The target is a methyltransferase family protein from Paenibacillus taihuensis.

Target sequence: MKAMYRNIHRVLKTGGYSVMFDVHPFMRPFSGEAGTLEVVKPYDKTGPIGDVPRYRWRVQDFVNAIVSSGLSLARLEEMYAVDGTFWVDESDDDVKQPSQAELDSYCDWKSNPLAALPQWLAVRSVK

Starting binder sequence: MLEELYEIFLKVLGDSPRSRERVRRAREFFKDVIPEDATVEVIEDDGDDSITFISKDDDFIFQFSR

Computed backbone of the complex, before any changes:
């Protein structure tokens, strides 16, 4: 993370932007199954995770990496999914597709508690 | 030019409704700072989950986690 933002700062011209749009770190502790808050890891367990490995950075990790690189944080937005397809794995055609009613329920936090938290993080940085 | 970036991002992230929303919303959210003539170069990060796209003129950088 920090090495990446140092490289971004080095290559950007003055007044250039770095933009990030990613799954919000608040989603990472959970299994991601709609309708449940099954916790599968602590928020502060950022990695390495698994044998690849993978990293699951916190909001503070992005902000601190940006600032320590010498970039200015111009804008940070936490956003909700536009619809319930956020929680649907459609990579396998054999998986049963949810009904429209199920998709709508995924955006209702009383039906899907994951919807009470933001799904996306957007960050704009400037040199 | 931005349509070419859209196709590249979907290829890297996998083509799914979630990935399509991610790329579409990122494009809409940042279109005022992305040059129309932008070209991209892929730069790998410290992990295999991060992909960085940089414009040829260093005007902007996109970043995604997989």
């Amino acid at each position: 993370m920090k090495a990446m933002y140092r490289n971004i700062h080095r290559v950007l011209k003055t007044g250039g932007y770095s933009v990030m749009f990613d799954v919000h770190p608040f989603m990472r502790p959970f299994s991601g199954e709609a309708g449940t808050l099954e916790v599968v890891k602590p928020y502060d367990k950022t990695g390495p995770i698994g044998d690849v490995p993978r990293y699951r950075w916190r909001v503070q990790d992005f902000v601190n990496a940006i600032v320590s690189s010498g970039l200015s944080l111009a804008r940070l937005e936490e956003m909700y999914a536009v619809d319930g397809t956020f929680w649907v794995d459609e990579s396998d055609d054999d998986v049963k597709q949810p009904s429209q009613a199920e998709l709508d329920s995924y955006c209702d936090w009383k039906s899907n508690p994951l919807a009470a938290l933001p799904q996306w993080l957007a960050v704009r940085s400037v040199k | 030019m931005l349509e070419e970036l859209y196709e590249i991002f979907l290829k890297v992230l996998g083509d799914s409704p979630r990935s399509r929303e991610r790329v579409r919303r990122a494009r809409e959210f940042f279109k005022d700072v992305i040059p129309e003539d932008a070209t991209v170069e892929v730069i790998e990060d410290d992990g295999d989950d991060s992909i960085t796209f940089i414009s040829k003129d260093d005007d902007f950088i996109f970043q995604f986690s997989r």

Every structure and binding outcome described here is a computational prediction, and none is measured.

## Trial 1: Positions 18 and 33

The starting binder, the first parent, receives R18I and V33I. Its R18, in the second helix, rests against target F86 and W120, while loop residue V33 meets target Y17 and R124. Our model estimates that the pair diminishes binding. No reliable bound structure emerges, so neither mutation can be singled out.

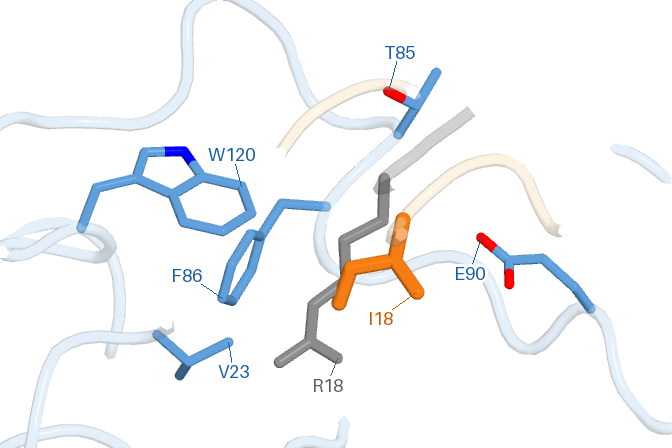
R18I near target F86, E90 and W120, with the old side chain gray, the new one orange and target residues blue. These views use one predicted model apiece and draw its polar contacts as dashes; a bond that most other predictions lack is treated as absent in the text.

## Trial 2: Positions 21 and 60

E21R replaces a helix glutamate that lies against target A81, V82 and W120, hydrogen-bonds to the last two and sits near the like-charged D83. F60Y alters a third-strand contact with target Y17. Predicted binding falls relative to the parent. The complex is poorly defined, but charge reversal beside D83 appears insufficient to help this pair.

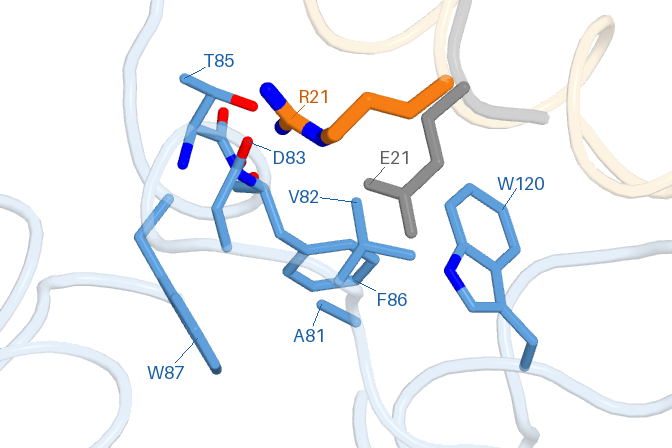
E21R laid onto the parent's pose, near target V82, D83 and W120.

## Trial 3: Positions 32, 46 and 65

D32E lengthens a salt-bridge partner of target R124, D46Q changes a loop residue without steady contacts, and S65D replaces a hydrogen-bond partner of target D22. With these mutations, the modelled association seems to deteriorate. The placement is uncertain, though an aspartate facing D22 would plausibly be repelled.

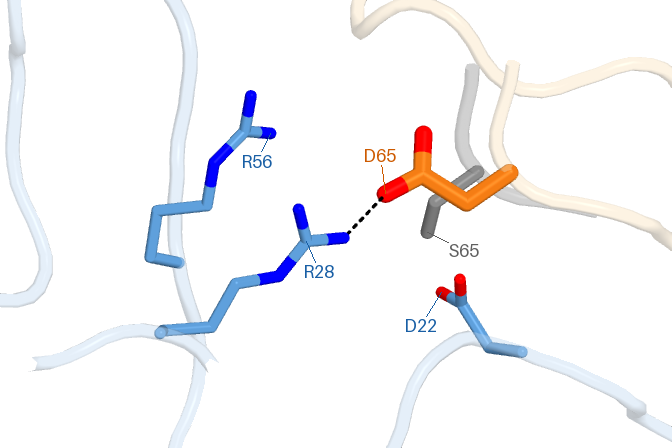
S65D near target D22, R28 and R56.

## Trial 4: Positions 18 and 52

R18N shortens the side chain lying on target F86 and W120, and T52N changes a second-strand residue that only grazes target M4. The model predicts weaker binding and offers no dependable pose. Like isoleucine, asparagine may lack the reach and charge that suit arginine to this aromatic patch.

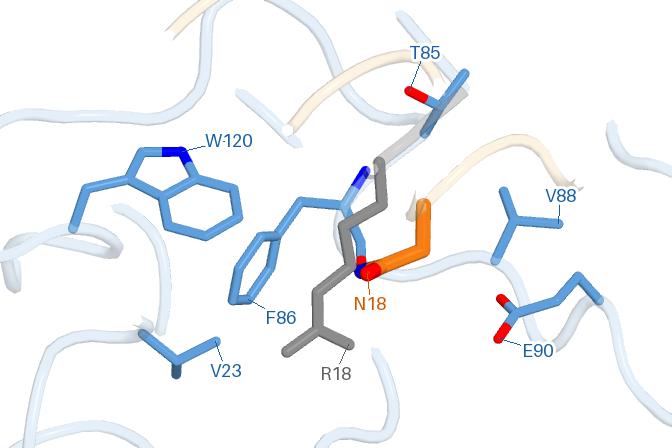
R18N near target F86, E90 and W120.

## Trial 5: Positions 30, 32 and 63

F30L and Q63Y are combined with D32E, at the salt bridge to target R124. Binder F30 covers target V19 to F21, V123 and R124, while Q63 touches target M4 and M20 and hydrogen-bonds to Y5 and the V19 backbone. Computed binding is down against the parent. Tyrosine may be too bulky at 63, but no trustworthy structure is available to check this.

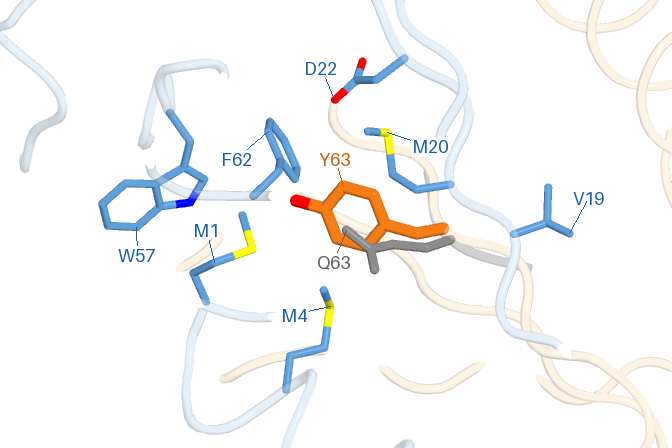
Q63Y near target M4, V19 and M20.

## Trial 6: Positions 33 and 66

V33L enlarges the residue against target Y17 and R124, and R66Y replaces the terminal arginine, which brushes target R54 and R56. The predicted association seems to hold at about the same level. The binding geometry is unresolved, and the parent is retained.

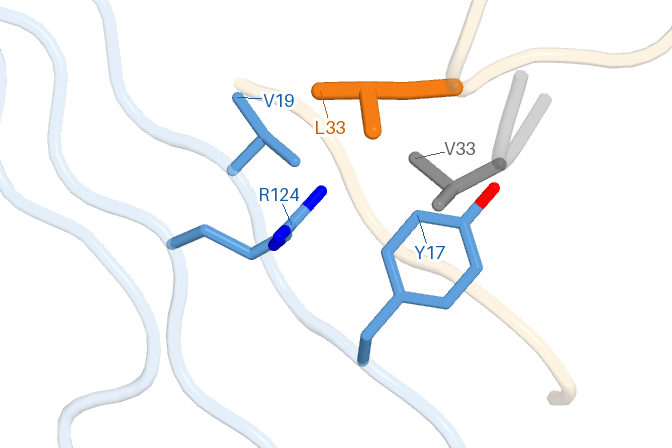
V33L near target Y17, V19 and R124.

## Trial 7: Positions 21 and 33

E21I removes the glutamate that hydrogen-bonds to target V82 and W120, while V33A trims the contact with target Y17 and R124. Our model estimates that binding declines, and it cannot place the binder with confidence. Isoleucine's branching near the backbone may suit the helix poorly, or alanine may give up useful packing.

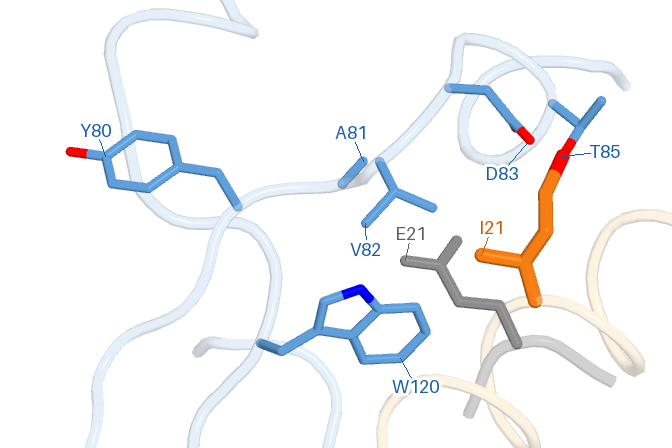
E21I near target V82, D83 and W120.

## Trial 8: Positions 26 and 29

A26W and F29V both alter the second helix, where A26 faces target F21 and F29 lies across target R75, E77, M79 and A122. Predicted binding drops below the parent's, without a convincing pose. Tryptophan could crowd F21, and valine could leave much of the phenylalanine's patch uncovered.

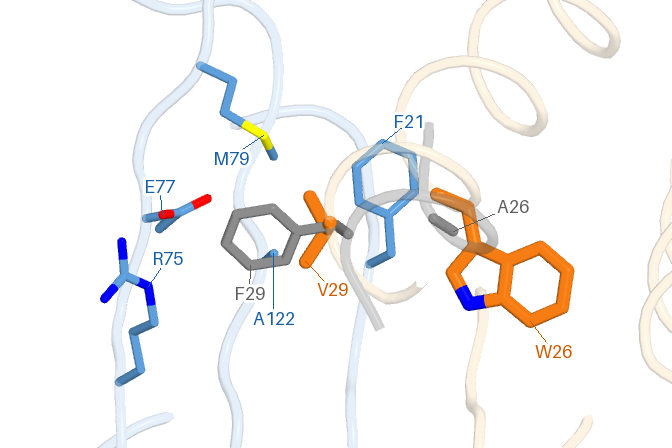
F29V and A26W near target F21, E77, M79 and A122.

## Trial 9: Positions 30 and 48

F30M replaces the ring spanning target V19 to F21, V123 and R124, and D48N neutralizes a loop residue touching target V52. The modelled association seems to improve, and this variant becomes the parent.

Binder M30 touches only target V19, while binder F29 gains contacts with V19, V123 and R124. N48 has no steady partner, and binder Q63 loses its hydrogen bond to target Y5. Flexible methionine may let F29 settle in a way that phenylalanine or branched leucine does not, although D48N could also contribute.

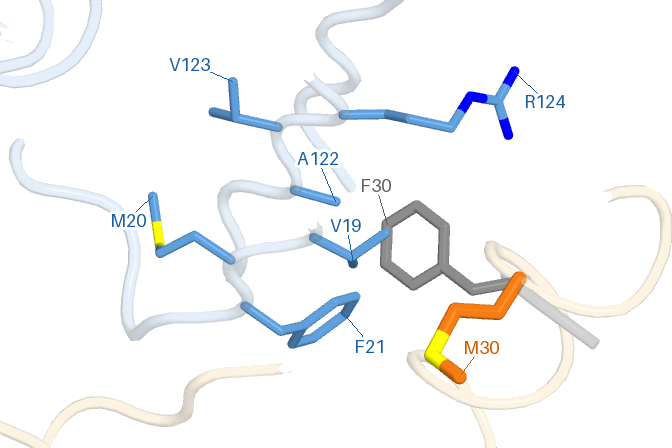
F30M near target V19, F21, V123 and R124.

## Trial 10: Positions 25, 48, 49 and 57

R25Y replaces an arginine that lies on target F21, M79 and V82 and hydrogen-bonds to the Y80 backbone. It comes with N48D, D49L and D57W, in loops where N48 is free, D49 grazes target P53 and Y55, and the D57 backbone bonds to target K13. The model predicts diminished binding and finds no settled arrangement. Losing the bond to Y80 is one possible cause among several.

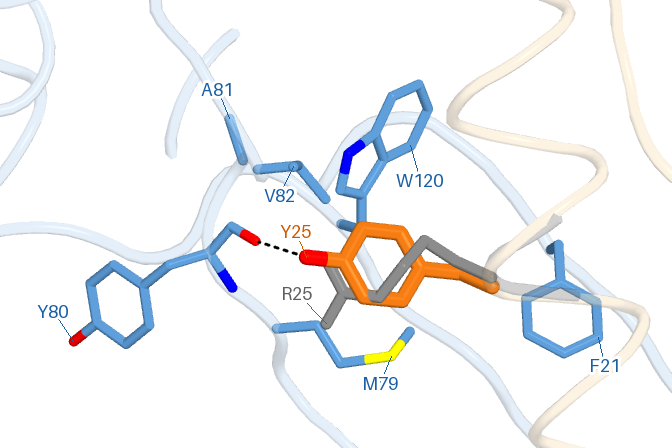
R25Y near target F21, M79, Y80 and V82.

## Trial 11: Positions 25, 52 and 64

R25K keeps the charge beside target Y80, T52I changes a residue with no steady partner, and F64L removes a ring resting on target F21. Computed binding is lower than the parent's, and the pose is doubtful. Positive charge alone may not replace arginine's flat, hydrogen-bonding tip, though F64L may equally cost packing.

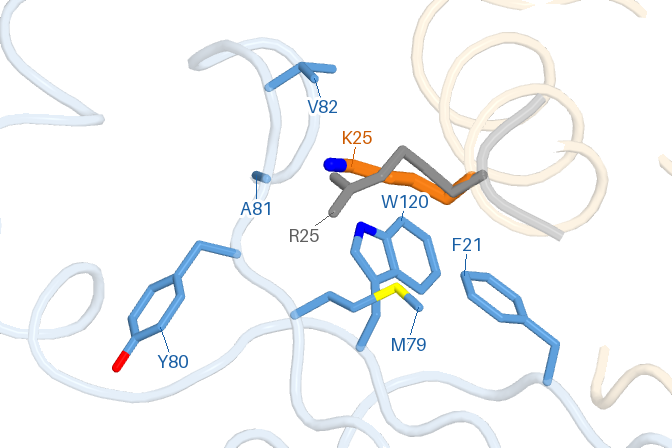
R25K near target F21, M79, Y80 and V82.

## Trial 12: Positions 17, 48 and 60

P17N changes a helix contact with target T85, N48R lengthens the free loop residue, and F60L replaces a ring that now touches target V19. The predicted association seems to weaken.

Binder N17 hydrogen-bonds to target T85 and E90, L60 meets target Y17, R48 skims target M1, and binder D49 gains a salt bridge to target R54. These contacts do not explain the decline, and they show that added polar bonds need not improve a design.

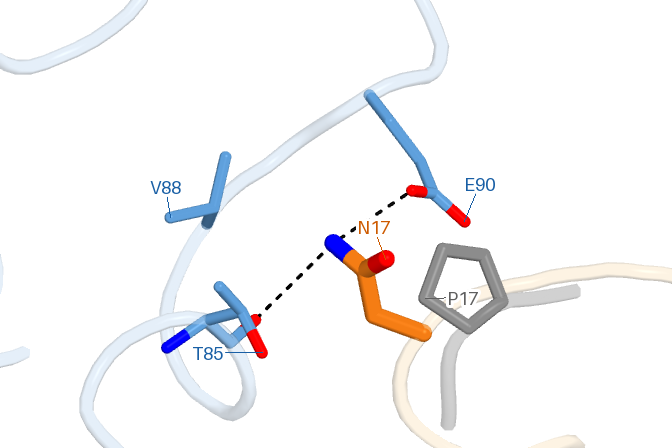
P17N near target T85, V88 and E90.

## Trial 13: Positions 18, 24 and 62

R18H, R24A and F62Y are tried together. Binder R18 rests on target F86 and W120 and bonds through its backbone to E90, R24 grazes target V82, and binder F62 touches target V19. Our model estimates a loss of binding, leaving the complex ill-defined. A third replacement of R18 thus accompanies a decline, which suggests, without isolating it, a preference for arginine.

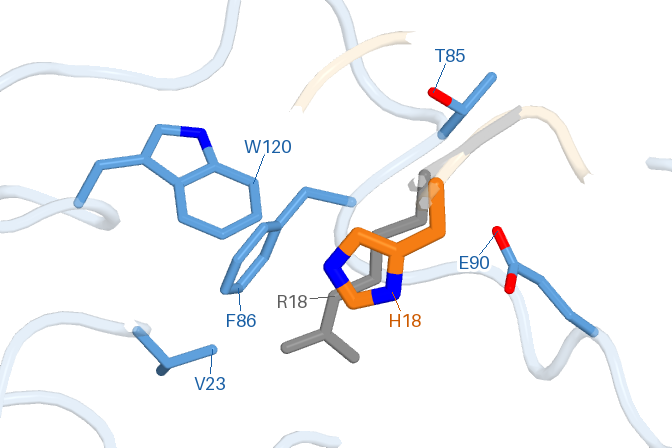
R18H near target F86, E90 and W120.

## Trial 14: Positions 16, 50, 62 and 63

The mutations are S16T, S50F, F62L and Q63L. Binder S16 hydrogen-bonds to target E90, S50 hardly reaches target M4, and binder F62 touches target V19. Q63 lies on target M4 and M20 and pairs its backbone with V19 and F21. Predicted binding rises over the parent's, and all four are carried forward.

Binder F50 now packs against target M4, M20, D22 and F62, while L63 adds target I8 and preserves the strand pairing. T16 keeps the E90 bond and L62 the V19 contact. Covering the hydrophobic patch around M4 and M20 is the likeliest source of the gain.

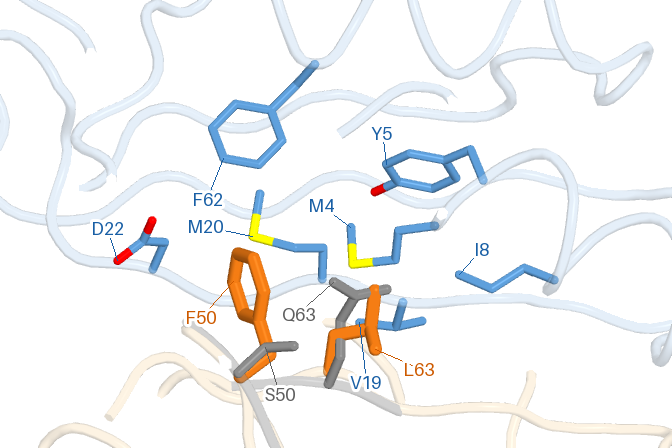
Q63L and S50F near target M4, I8, M20 and F62.

## Trial 15: Positions 21, 29, 50 and 63

E21R returns at the contact with target V82 and W120, and F29Y adds a hydroxyl to the ring spread over target V19, E77, M79 and their neighbours. F50W and L63I reshape the pair covering target M4 and M20. The modelled association seems to deteriorate.

Binder R21 leaves W120 for a salt bridge with target E90, and binder T16 loses its hold on E90. Y29 hydrogen-bonds to target E77 but gives up several contacts, including V19. W50 shifts from target M20 toward M1 and W57, while I63 adds target Y5. The new polar bonds may not repay the displaced packing.

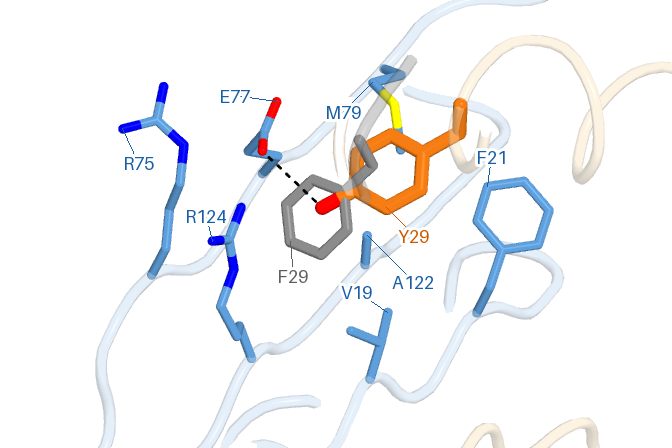
F29Y near target V19, E77, M79 and R124.

## Trial 16: Positions 22 and 65

R22A shortens a helix residue that now touches only target W120. S65G removes a side chain hydrogen-bonded to target D22, at a position whose backbone pairs with target F21. The model predicts stronger binding, and this design becomes the parent.

Binder A22 still meets W120, G65 keeps the backbone pairing, and binder I61 gains a backbone bond to target S18, while binder R18 loses contact with target E90. Smaller residues may let the binder seat more comfortably, though the contacts give no clear explanation.

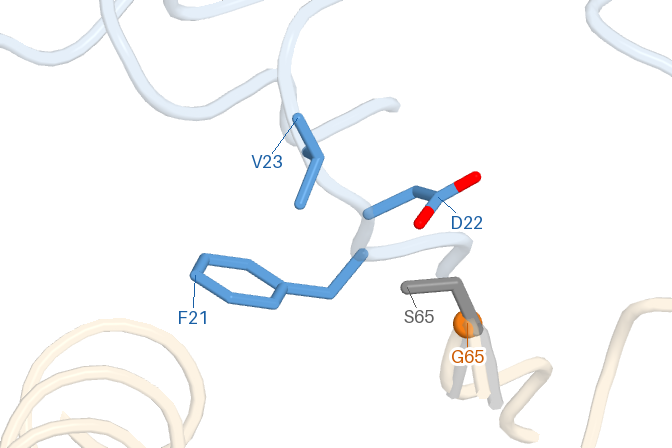
S65G near target F21, D22 and V23.

## Trial 17: Positions 21, 42 and 47

E21L replaces the glutamate that bonds to target V82 and T85 beside the acidic D83. V42Y changes a first-strand residue with no steady target contact, and G47E a loop residue skimming target V52 and P53. Computed binding is up against the parent, and all three are kept.

Binder L21 packs against target D83, T85, F86 and W120, and binder R18 regains target E90. Y42 and E47 make little or no contact. Leucine probably relieves charge repulsion while covering the aromatic patch, with a shape better suited to this helix than isoleucine's.

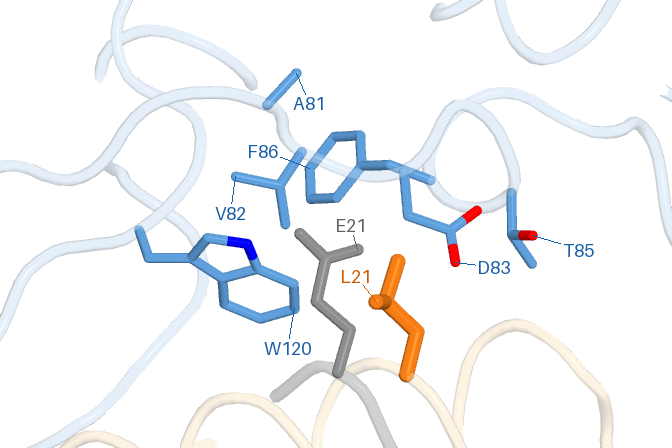
E21L near target D83, T85, F86 and W120.

## What the target wants

The design from trial 17 is the best overall, with a confidently modelled interface and far better predicted binding than the start. It carries S16T, E21L, R22A, F30M, V42Y, G47E, D48N, S50F, F62L, Q63L and S65G.

Final binder sequence: MLEELYEIFLKVLGDTPRSRLAVRRAREFMKDVIPEDATVEYIEDDENDFITFISKDDDFILLFGR

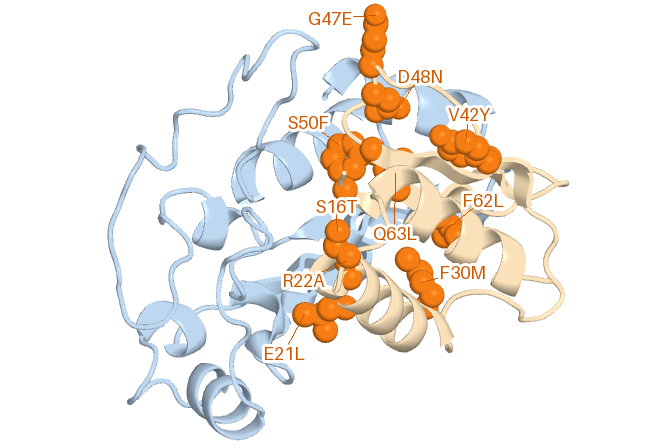
The final complex, with the target pale blue, the binder pale orange and side chains that differ from the start as orange spheres.

The predictions favor a binder whose residues 59 to 65 pair their backbone with the target strand from Y17 to F21. Beside this pairing, hydrophobic binder residues I61, L63 and F50 cover the target patch formed by M4, I8 and M20. On the binder helix, the favored residues are leucine at 21 against target F86 and W120, small alanines at 22 and 26, phenylalanine at 29 over target V19 and M79, and flexible methionine at 30. Binder R18 and R25 supply polar anchors to target E90 and the Y80 backbone, and binder D59 forms a salt bridge with target K13.

The predictions disfavor designs that replace R18, R25 or F29, put arginine at 21, add bulk at 26 or 63, or place an acid at 65 facing target D22. Because mutations are always tested in groups, these preferences remain inferences. Overall, well-fitted nonpolar packing appears to serve this target better than additional polar bonds.